Designing a minibinder against Cas2

The target is Cas2 from Deinococci, a CRISPR-associated endoribonuclease. Its site is a patch of beta strands with adjoining loops, and the binder is an 89-residue miniprotein.

Target sequence: MSDGRLFAVAYDIVRDSRRVKVANALKAYGERTQYSVFECYLSEKELSELTTRMRHLIRAEEDSVRFYQIRPPVGIVGTGRAHEDKDLFVI

Starting binder: HRRRERVTLEELGLSIVVDVPEDVRIYPPNGVATLARGDIRFYVAFDPDKGRFVVLSGDQPDSELSPEQRELRAVAQEIARALSEVLRQ

This is the structural model for those sequences.
Amino acid sequence: MSDGRLFAVAYDIVRDSRRVKVANALKAYGERTQYSVFECYLSEKELSELTTRMRHLIRAEEDSVRFYQIRPPVGIVGTGRAHEDKDLFVI
Amino acid sequence: HRRRERVTLEELGLSIVVDVPEDVRIYPPNGVATLARGDIRFYVAFDPDKGRFVVLSGDQPDSELSPEQRELRAVAQEIARALSEVLRQ
């Protein structure tokens, strides 16, 4: 397995032409799960590269790209943490 | 076929209790809750520009969502409101 962490990458881009470019760049790192959200597995290097790429694609004064680290549904299934209830969250 | 579930965002010190359909799973990492029903995903996350929790892509029109997607989004919106309310207090 790679040393990546899973992120929900959410973007709010004013112009359609820039939004298409942002989405196309994100396709290299993950899959769309919502209209403006991708799930991407990113190493620290890939996160840095993707962040730099996003800064070149957006207009910071009106666009945003936000990275939220999330827990994968499968990767959290460990002994003692799940309390045997799949509807429970870690804490 | 609904349960009460505690959603806790530990690093933020926020905790709420919500009623959710039994087939919905919630995965609360730091500052984000992922709601899943089969392959359907919605995310509740803090929006620093708005200063509150929101549902990511939560403004997609109802006409573009299935009834199952609309129900999952509604649960996510309830969680976002509840987390935002507790955050204000």

All structures and binding outcomes here come from prediction, and none has been measured.

The target's strands present Ala8, Ala10, Thr33, Gln34, Val37, Glu39, Arg66 and Tyr68. Its loops contribute Tyr35 and Ser36, and the stretch from Ile70 to Val74. Each variant is compared with the parent sequence, meaning the best design up to that point.

1. Suppose the binder receives P29A+S57G. Would that be an upgrade for predicted binding? Result: Yes, an upgrade, and both replacements are kept. In the binder's third strand, Pro29 lies against target Ile70 and Arg71, whereas alanine retains only Arg71. The binder's loop residue Ser57 hydrogen-bonds to target Ser36, whereas glycine just grazes that region. Meanwhile, binder Asn30 gains a hydrogen bond to the backbone of target Gln69. A freer backbone may let the binder settle better, though neither replacement is tested alone.

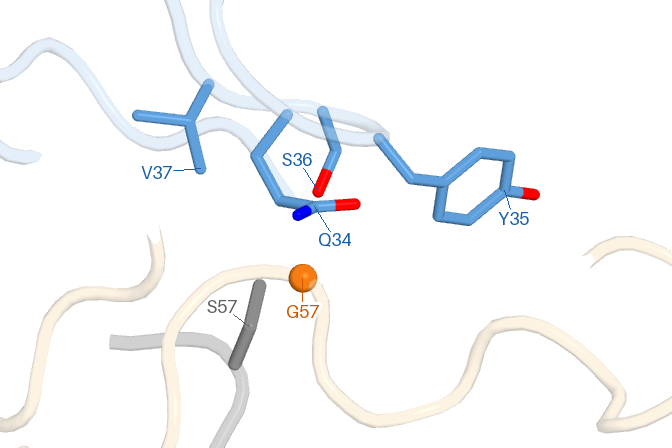
S57G beside target Gln34, Tyr35, Ser36 and Val37, with the old side chain in gray, the new in orange and the target in blue. Here and below, any dashes link polar atoms that lie close in one sampled model; the discussion ignores those that don't recur across predictions.

2. Compare N30D+Q60H with the parent sequence: which is predicted to bind more tightly? Result: The parent, by far; the variant has no reliable docked structure. Both positions are in binder loops. Asn30 bonds to the backbone of target Gln69 and touches Asp85, while Gln60 rests on target Tyr35. Aspartate cannot donate a hydrogen bond as the amide can, and it brings negative charge near Asp85. That could explain the loss, but the histidine may also contribute.

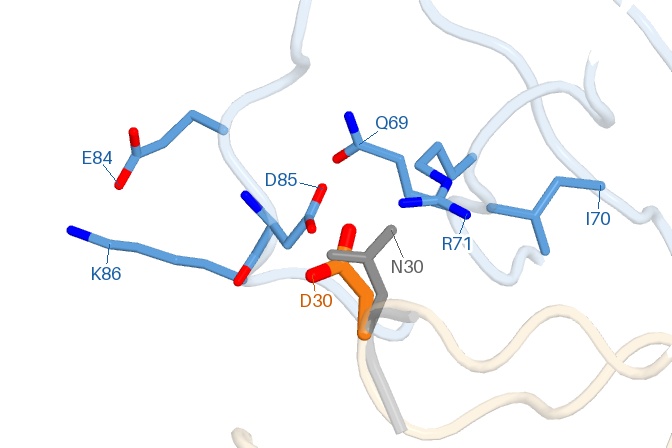
N30D overlaid on the parent pose, near target Gln69, Ile70, Arg71 and Asp85.

3. Should R41V+L56M be considered a downgrade in predicted binding? Result: Yes, a severe one, leaving the binder's placement uncertain. Binder Arg41, in the fifth strand, lies along target Thr33 and bonds through its backbone to Gln34. Binder Leu56 reaches from a loop to target Ala10 and Tyr68. Valine lacks arginine's reach and charge, and methionine, though hydrophobic, may fit less snugly than branched leucine.

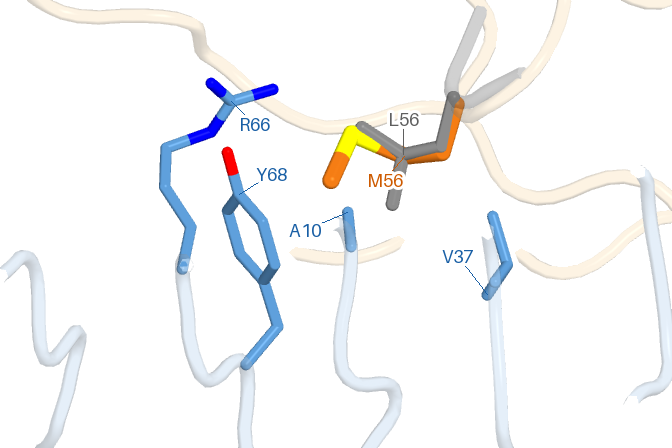
L56M overlaid on the parent pose, among target Ala10, Val37, Arg66 and Tyr68.

4. Is N30S+Y43R predicted to be deleterious to binding? Result: Yes, highly deleterious, and no credible complex emerges. Binder Tyr43, in the fifth strand, covers target Ala8 and Val37 and hydrogen-bonds to Thr33 and Glu39. Arginine might pair with Glu39, but it offers no aromatic ring for the nonpolar surface. Serine at binder position 30 may also be too short to reach the backbone of target Gln69.

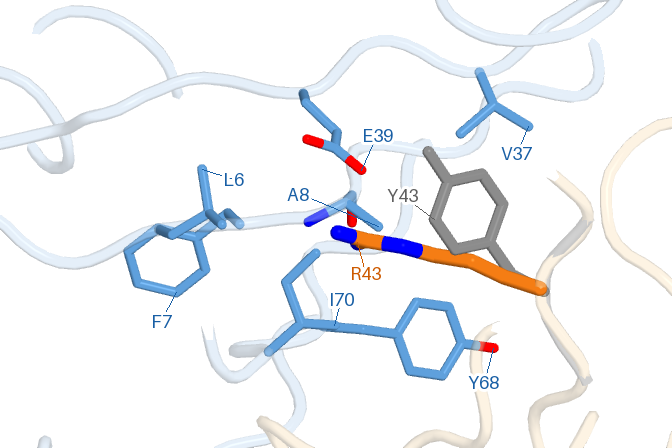
Y43R overlaid on the parent pose, near target Ala8, Val37, Glu39 and Tyr68.

5. With F42A+Y43E, is the binder expected to be stronger or weaker? Result: Much weaker, with no dependable binding position. Alanine removes the ring that binder Phe42 sets against target Gln34. Next door, glutamate replaces the Tyr43 ring with a negative charge, facing hydrophobic residues and the target's own Glu39. That mismatch is the likelier cause, although the replacements come together.

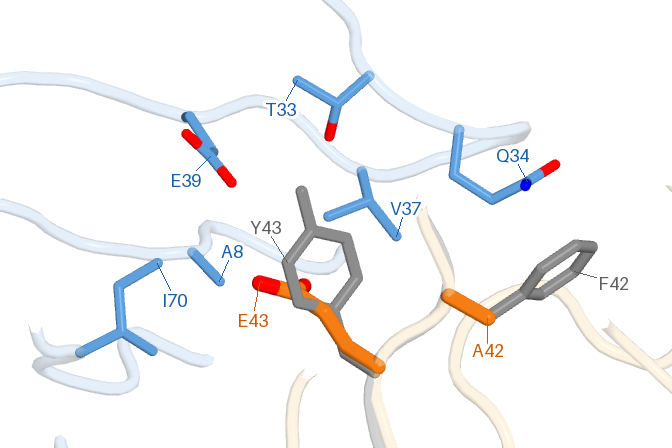
F42A+Y43E overlaid on the parent pose, near target Ala8, Thr33, Gln34, Val37 and Glu39.

6. What is the predicted effect of D49E+V54T on binding? Result: Strongly negative; the binder no longer docks convincingly. Neither binder Asp49, in a loop, nor Val54, in the sixth strand, has a consistent target contact in the parent, so contacts do not explain this. A polar threonine in place of valine might disturb the binder's own packing.

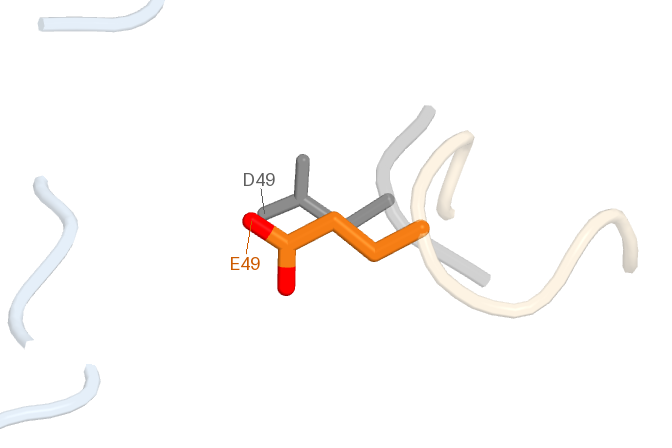
D49E overlaid on the parent pose, with no target residue close enough to draw.

7. Suppose Y27H+Y43W+Q60F is swapped in. Would predicted binding improve? Result: No, it falls sharply, and the complex is poorly defined. In the parent, binder Tyr27 rests on target Pro73 and Val74, and binder Gln60 on target Tyr35. Both receive differently shaped side chains. At binder position 43, tryptophan is bulkier than tyrosine and lacks the hydroxyl suited to target Thr33 and Glu39. Aromatic character alone may be insufficient there, but any of the three could be responsible.

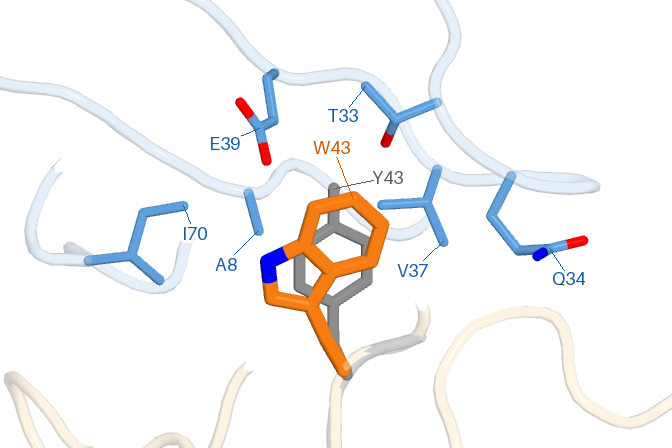
Y43W overlaid on the parent pose, near target Ala8, Thr33, Val37 and Glu39.

8. Which is modelled as the tighter binder, R25Q+Y27V+D59E or the parent sequence? Result: The variant, which becomes the new parent. In the binder's third strand, Arg25 has no lasting contact, but glutamine touches target Val74 and hydrogen-bonds to its backbone. Val27 lies against target Arg71 and Pro73, where tyrosine meets Pro73 and Val74. Binder position 59 makes no stable contact with either acid. Elsewhere, binder Ala29 picks up target Ile70, binder Ala36 meets target Pro73, and binder Asp49 forms a salt bridge with target Arg66. Smaller side chains may let the strand sit closer to this proline-rich loop.

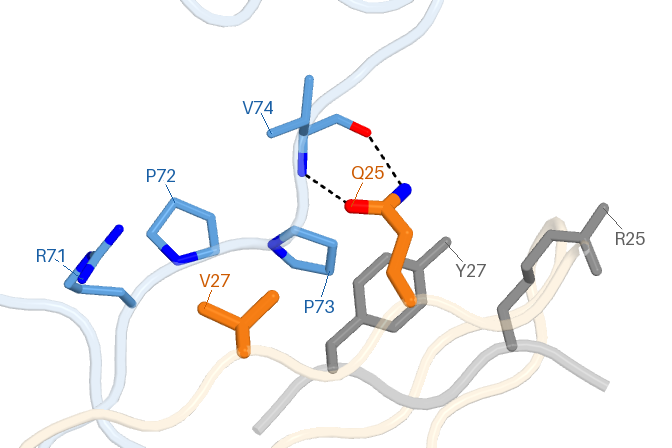
R25Q+Y27V beside target Arg71, Pro72, Pro73 and Val74.

9. Does G58A+Q69E count as a predicted downgrade? Result: No, an upgrade, and both replacements carry forward. Binder Gly58 has no regular target contact, and alanine only brushes target Gln34. Binder position 69, in the helix, has no steady contact before or after. However, binder Gly57 gains backbone-to-backbone hydrogen bonds with target Tyr35 and Ser36. Alanine restricts the backbone more than glycine does, so it may hold this loop in a useful shape.

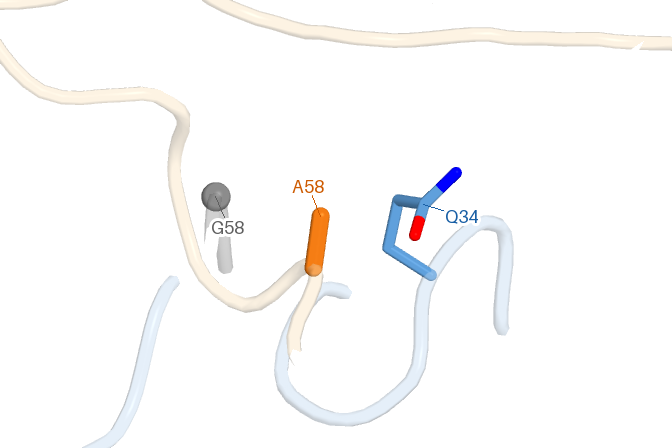
G58A beside target Gln34.

10. Is Q25M+Y43N+A45T expected to harm binding? Result: Yes, greatly; no trustworthy bound arrangement is found. Methionine cannot reproduce the polar bond from binder Gln25 to the backbone of target Val74. Asparagine is probably too short to span the surface under binder Tyr43, which now includes target Ile70. Threonine adds a branch where binder Ala45, in the fifth strand, sits against target Tyr68. Their separate costs are unknown.

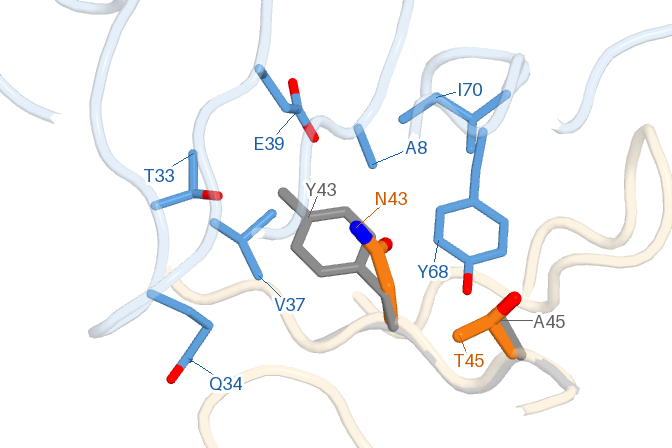
Y43N+A45T overlaid on the parent pose, near target Thr33, Val37, Glu39, Tyr68 and Ile70.

11. If F42S+Q60N is made, is the predicted binding stronger or weaker? Result: Stronger, so this pair joins the parent sequence. Binder Ser42 hardly reaches target Gln34, which phenylalanine lies against, but binder Tyr43 takes up contact with that residue. Asn60 keeps the contact with target Tyr35 using a shorter amide, while binder Gly57 loses its backbone bond to target Ser36. These shifts do not clearly explain the gain, but they suggest that the ring at position 42 is dispensable.

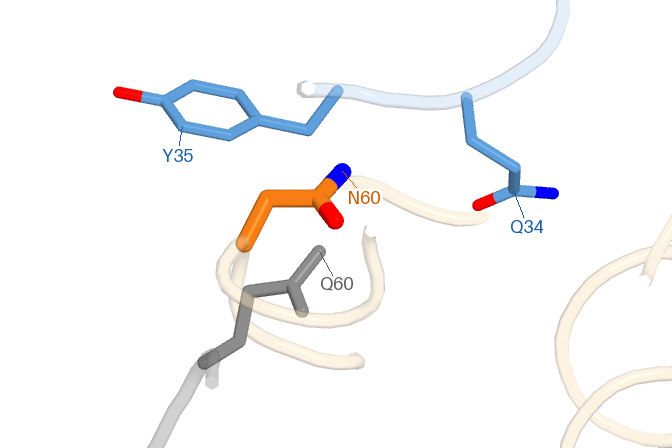
Q60N beside target Gln34 and Tyr35.

12. What does E59I+N60Y do to computed binding? Result: The effect is very negative, and the docking becomes unreliable. In the current parent, binder Glu59 touches target Tyr35 and hydrogen-bonds to Ser36, with binder Asn60 also against Tyr35. Isoleucine cannot make that side-chain bond, and tyrosine needs much more room than asparagine. This loop seems better suited to the polar pair.

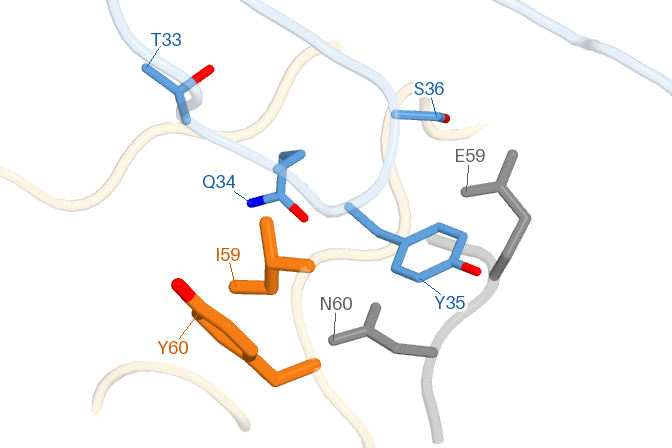
E59I+N60Y overlaid on the parent pose, near target Thr33, Gln34, Tyr35 and Ser36.

13. Suppose the binder takes P28L+R41Y. Is that a predicted upgrade? Result: No, a downgrade, though the binder still docks. Binder position 28, in the third strand, only skims target Arg71 as either proline or leucine. Tyr41 preserves the backbone bond to target Gln34 and the contact with Pro73. It loses the contact with Thr33 and the salt bridge that Arg41 now makes with target Glu39, so the missing positive charge is a plausible cause.

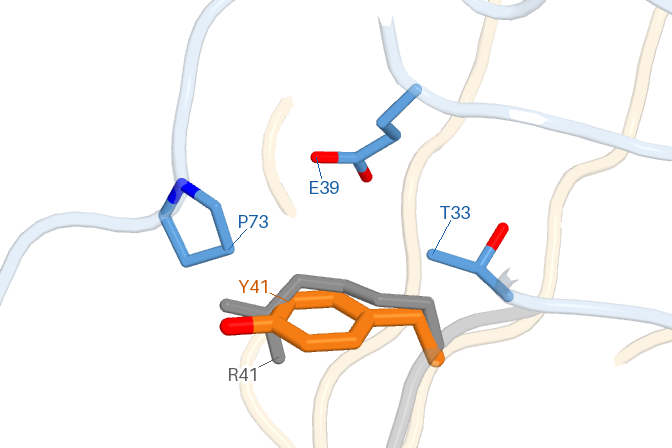
R41Y beside target Thr33, Glu39 and Pro73.

14. Between L56V+G57Y+N60R and the parent sequence, which is expected to bind more tightly? Result: The parent, by a wide margin; the variant finds no convincing position. Valine shortens the side chain with which binder Leu56 reaches target Ala10 and Tyr68. Tyrosine adds a large ring where binder Gly57 passes lightly over target Gln34 to Val37. Arginine replaces the compact Asn60 beside target Tyr35. Lost packing and crowding are both possible.

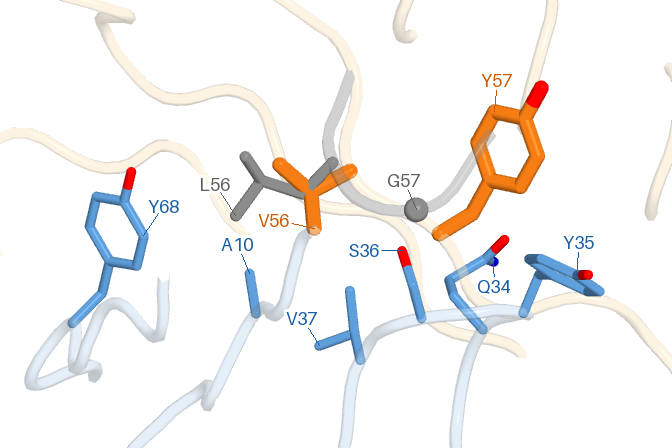
L56V+G57Y overlaid on the parent pose, near target Ala10, Tyr35, Ser36, Val37 and Tyr68.

15. Should D47G+L56Y be seen as a step down in predicted binding? Result: Yes, a large one, with no well-defined complex. Glycine removes the salt bridge from binder Asp47 to target Arg66 and may loosen the fifth strand. Tyrosine may be too large for the space binder Leu56 fills between target Ala10 and Tyr68. Methionine, valine and tyrosine all appear there in losing variants, which suggests a shape preference, though each has other replacements alongside it.

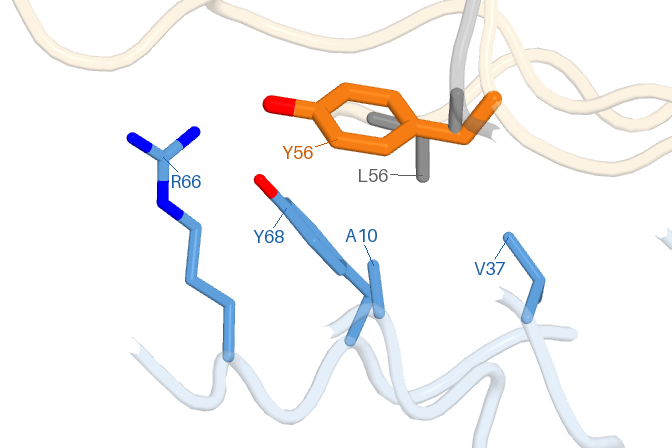
L56Y overlaid on the parent pose, among target Ala10, Val37, Arg66 and Tyr68.

16. Is R41H+E59R deleterious to modelled binding? Result: Yes, markedly, and the binder's position is left in doubt. Histidine is shorter than binder Arg41 and mostly uncharged, so it is unlikely to preserve the salt bridge with target Glu39. Arginine at binder position 59 reverses the charge of the glutamate that bonds to target Ser36. Either change could account for the loss.

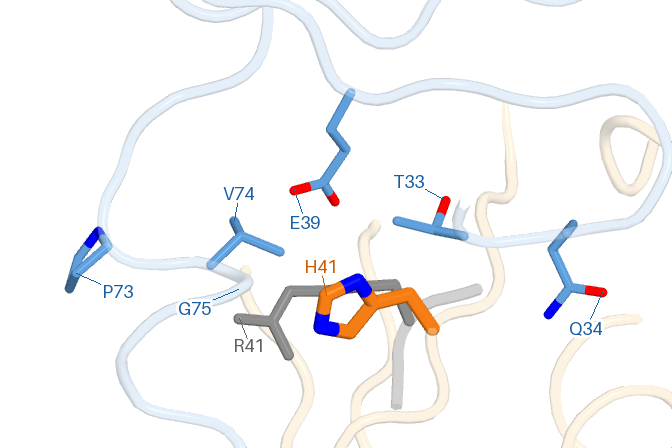
R41H near target Thr33, Gln34, Glu39 and Pro73.

The best design overall is variant 11, which carries R25Q+Y27V+P29A+F42S+S57G+G58A+D59E+Q60N+Q69E. It is predicted to bind far better than the starting binder, with a confidently modelled interface.

Final binder: HRRRERVTLEELGLSIVVDVPEDVQIVPANGVATLARGDIRSYVAFDPDKGRFVVLGAENPDSELSPEERELRAVAQEIARALSEVLRQ

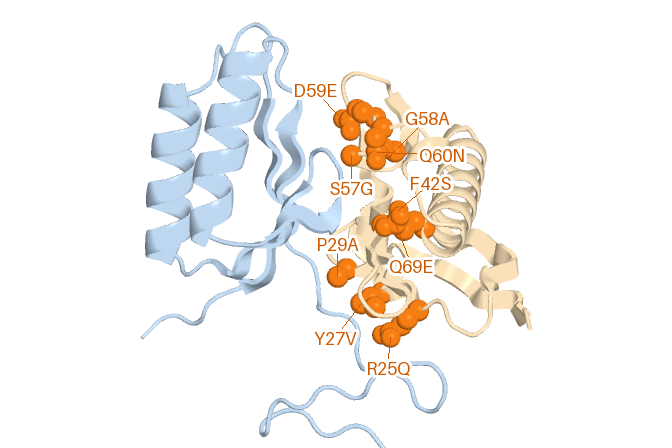
The whole final complex, with the target in pale blue, the binder in pale orange and side chains that differ from the start as orange spheres.

What does this target want from a binder? Since every variant combines replacements, single-position preferences are inferences. At the center, the predictions favor binder Tyr43, whose ring covers target Ala8 and Val37 and whose hydroxyl suits Thr33 and Glu39. They also favor leucine at binder position 56 against target Ala10 and Tyr68, with binder Val32 and Ala45 lining Tyr68 as well. Complementary charges flank this core: binder Arg41 meets target Glu39, and binder Asp47 and Asp49 meet target Arg66.

Along the target's Gln69 to Val74 stretch, the favored design uses amides, binder Gln25 and Asn30, to bond to the backbone, and small nonpolar residues, binder Val27, Ala29 and Ala36, for packing. Near target Tyr35 and Ser36, it uses a compact Gly57 and Ala58 followed by polar Glu59 and Asn60.

The predictions argue against replacing binder Tyr43, Leu56 or Asn30, removing the charge at 41 or 47, and putting bulky side chains at 57 or 60. Even conservative replacements at positions with no steady target contact can be costly.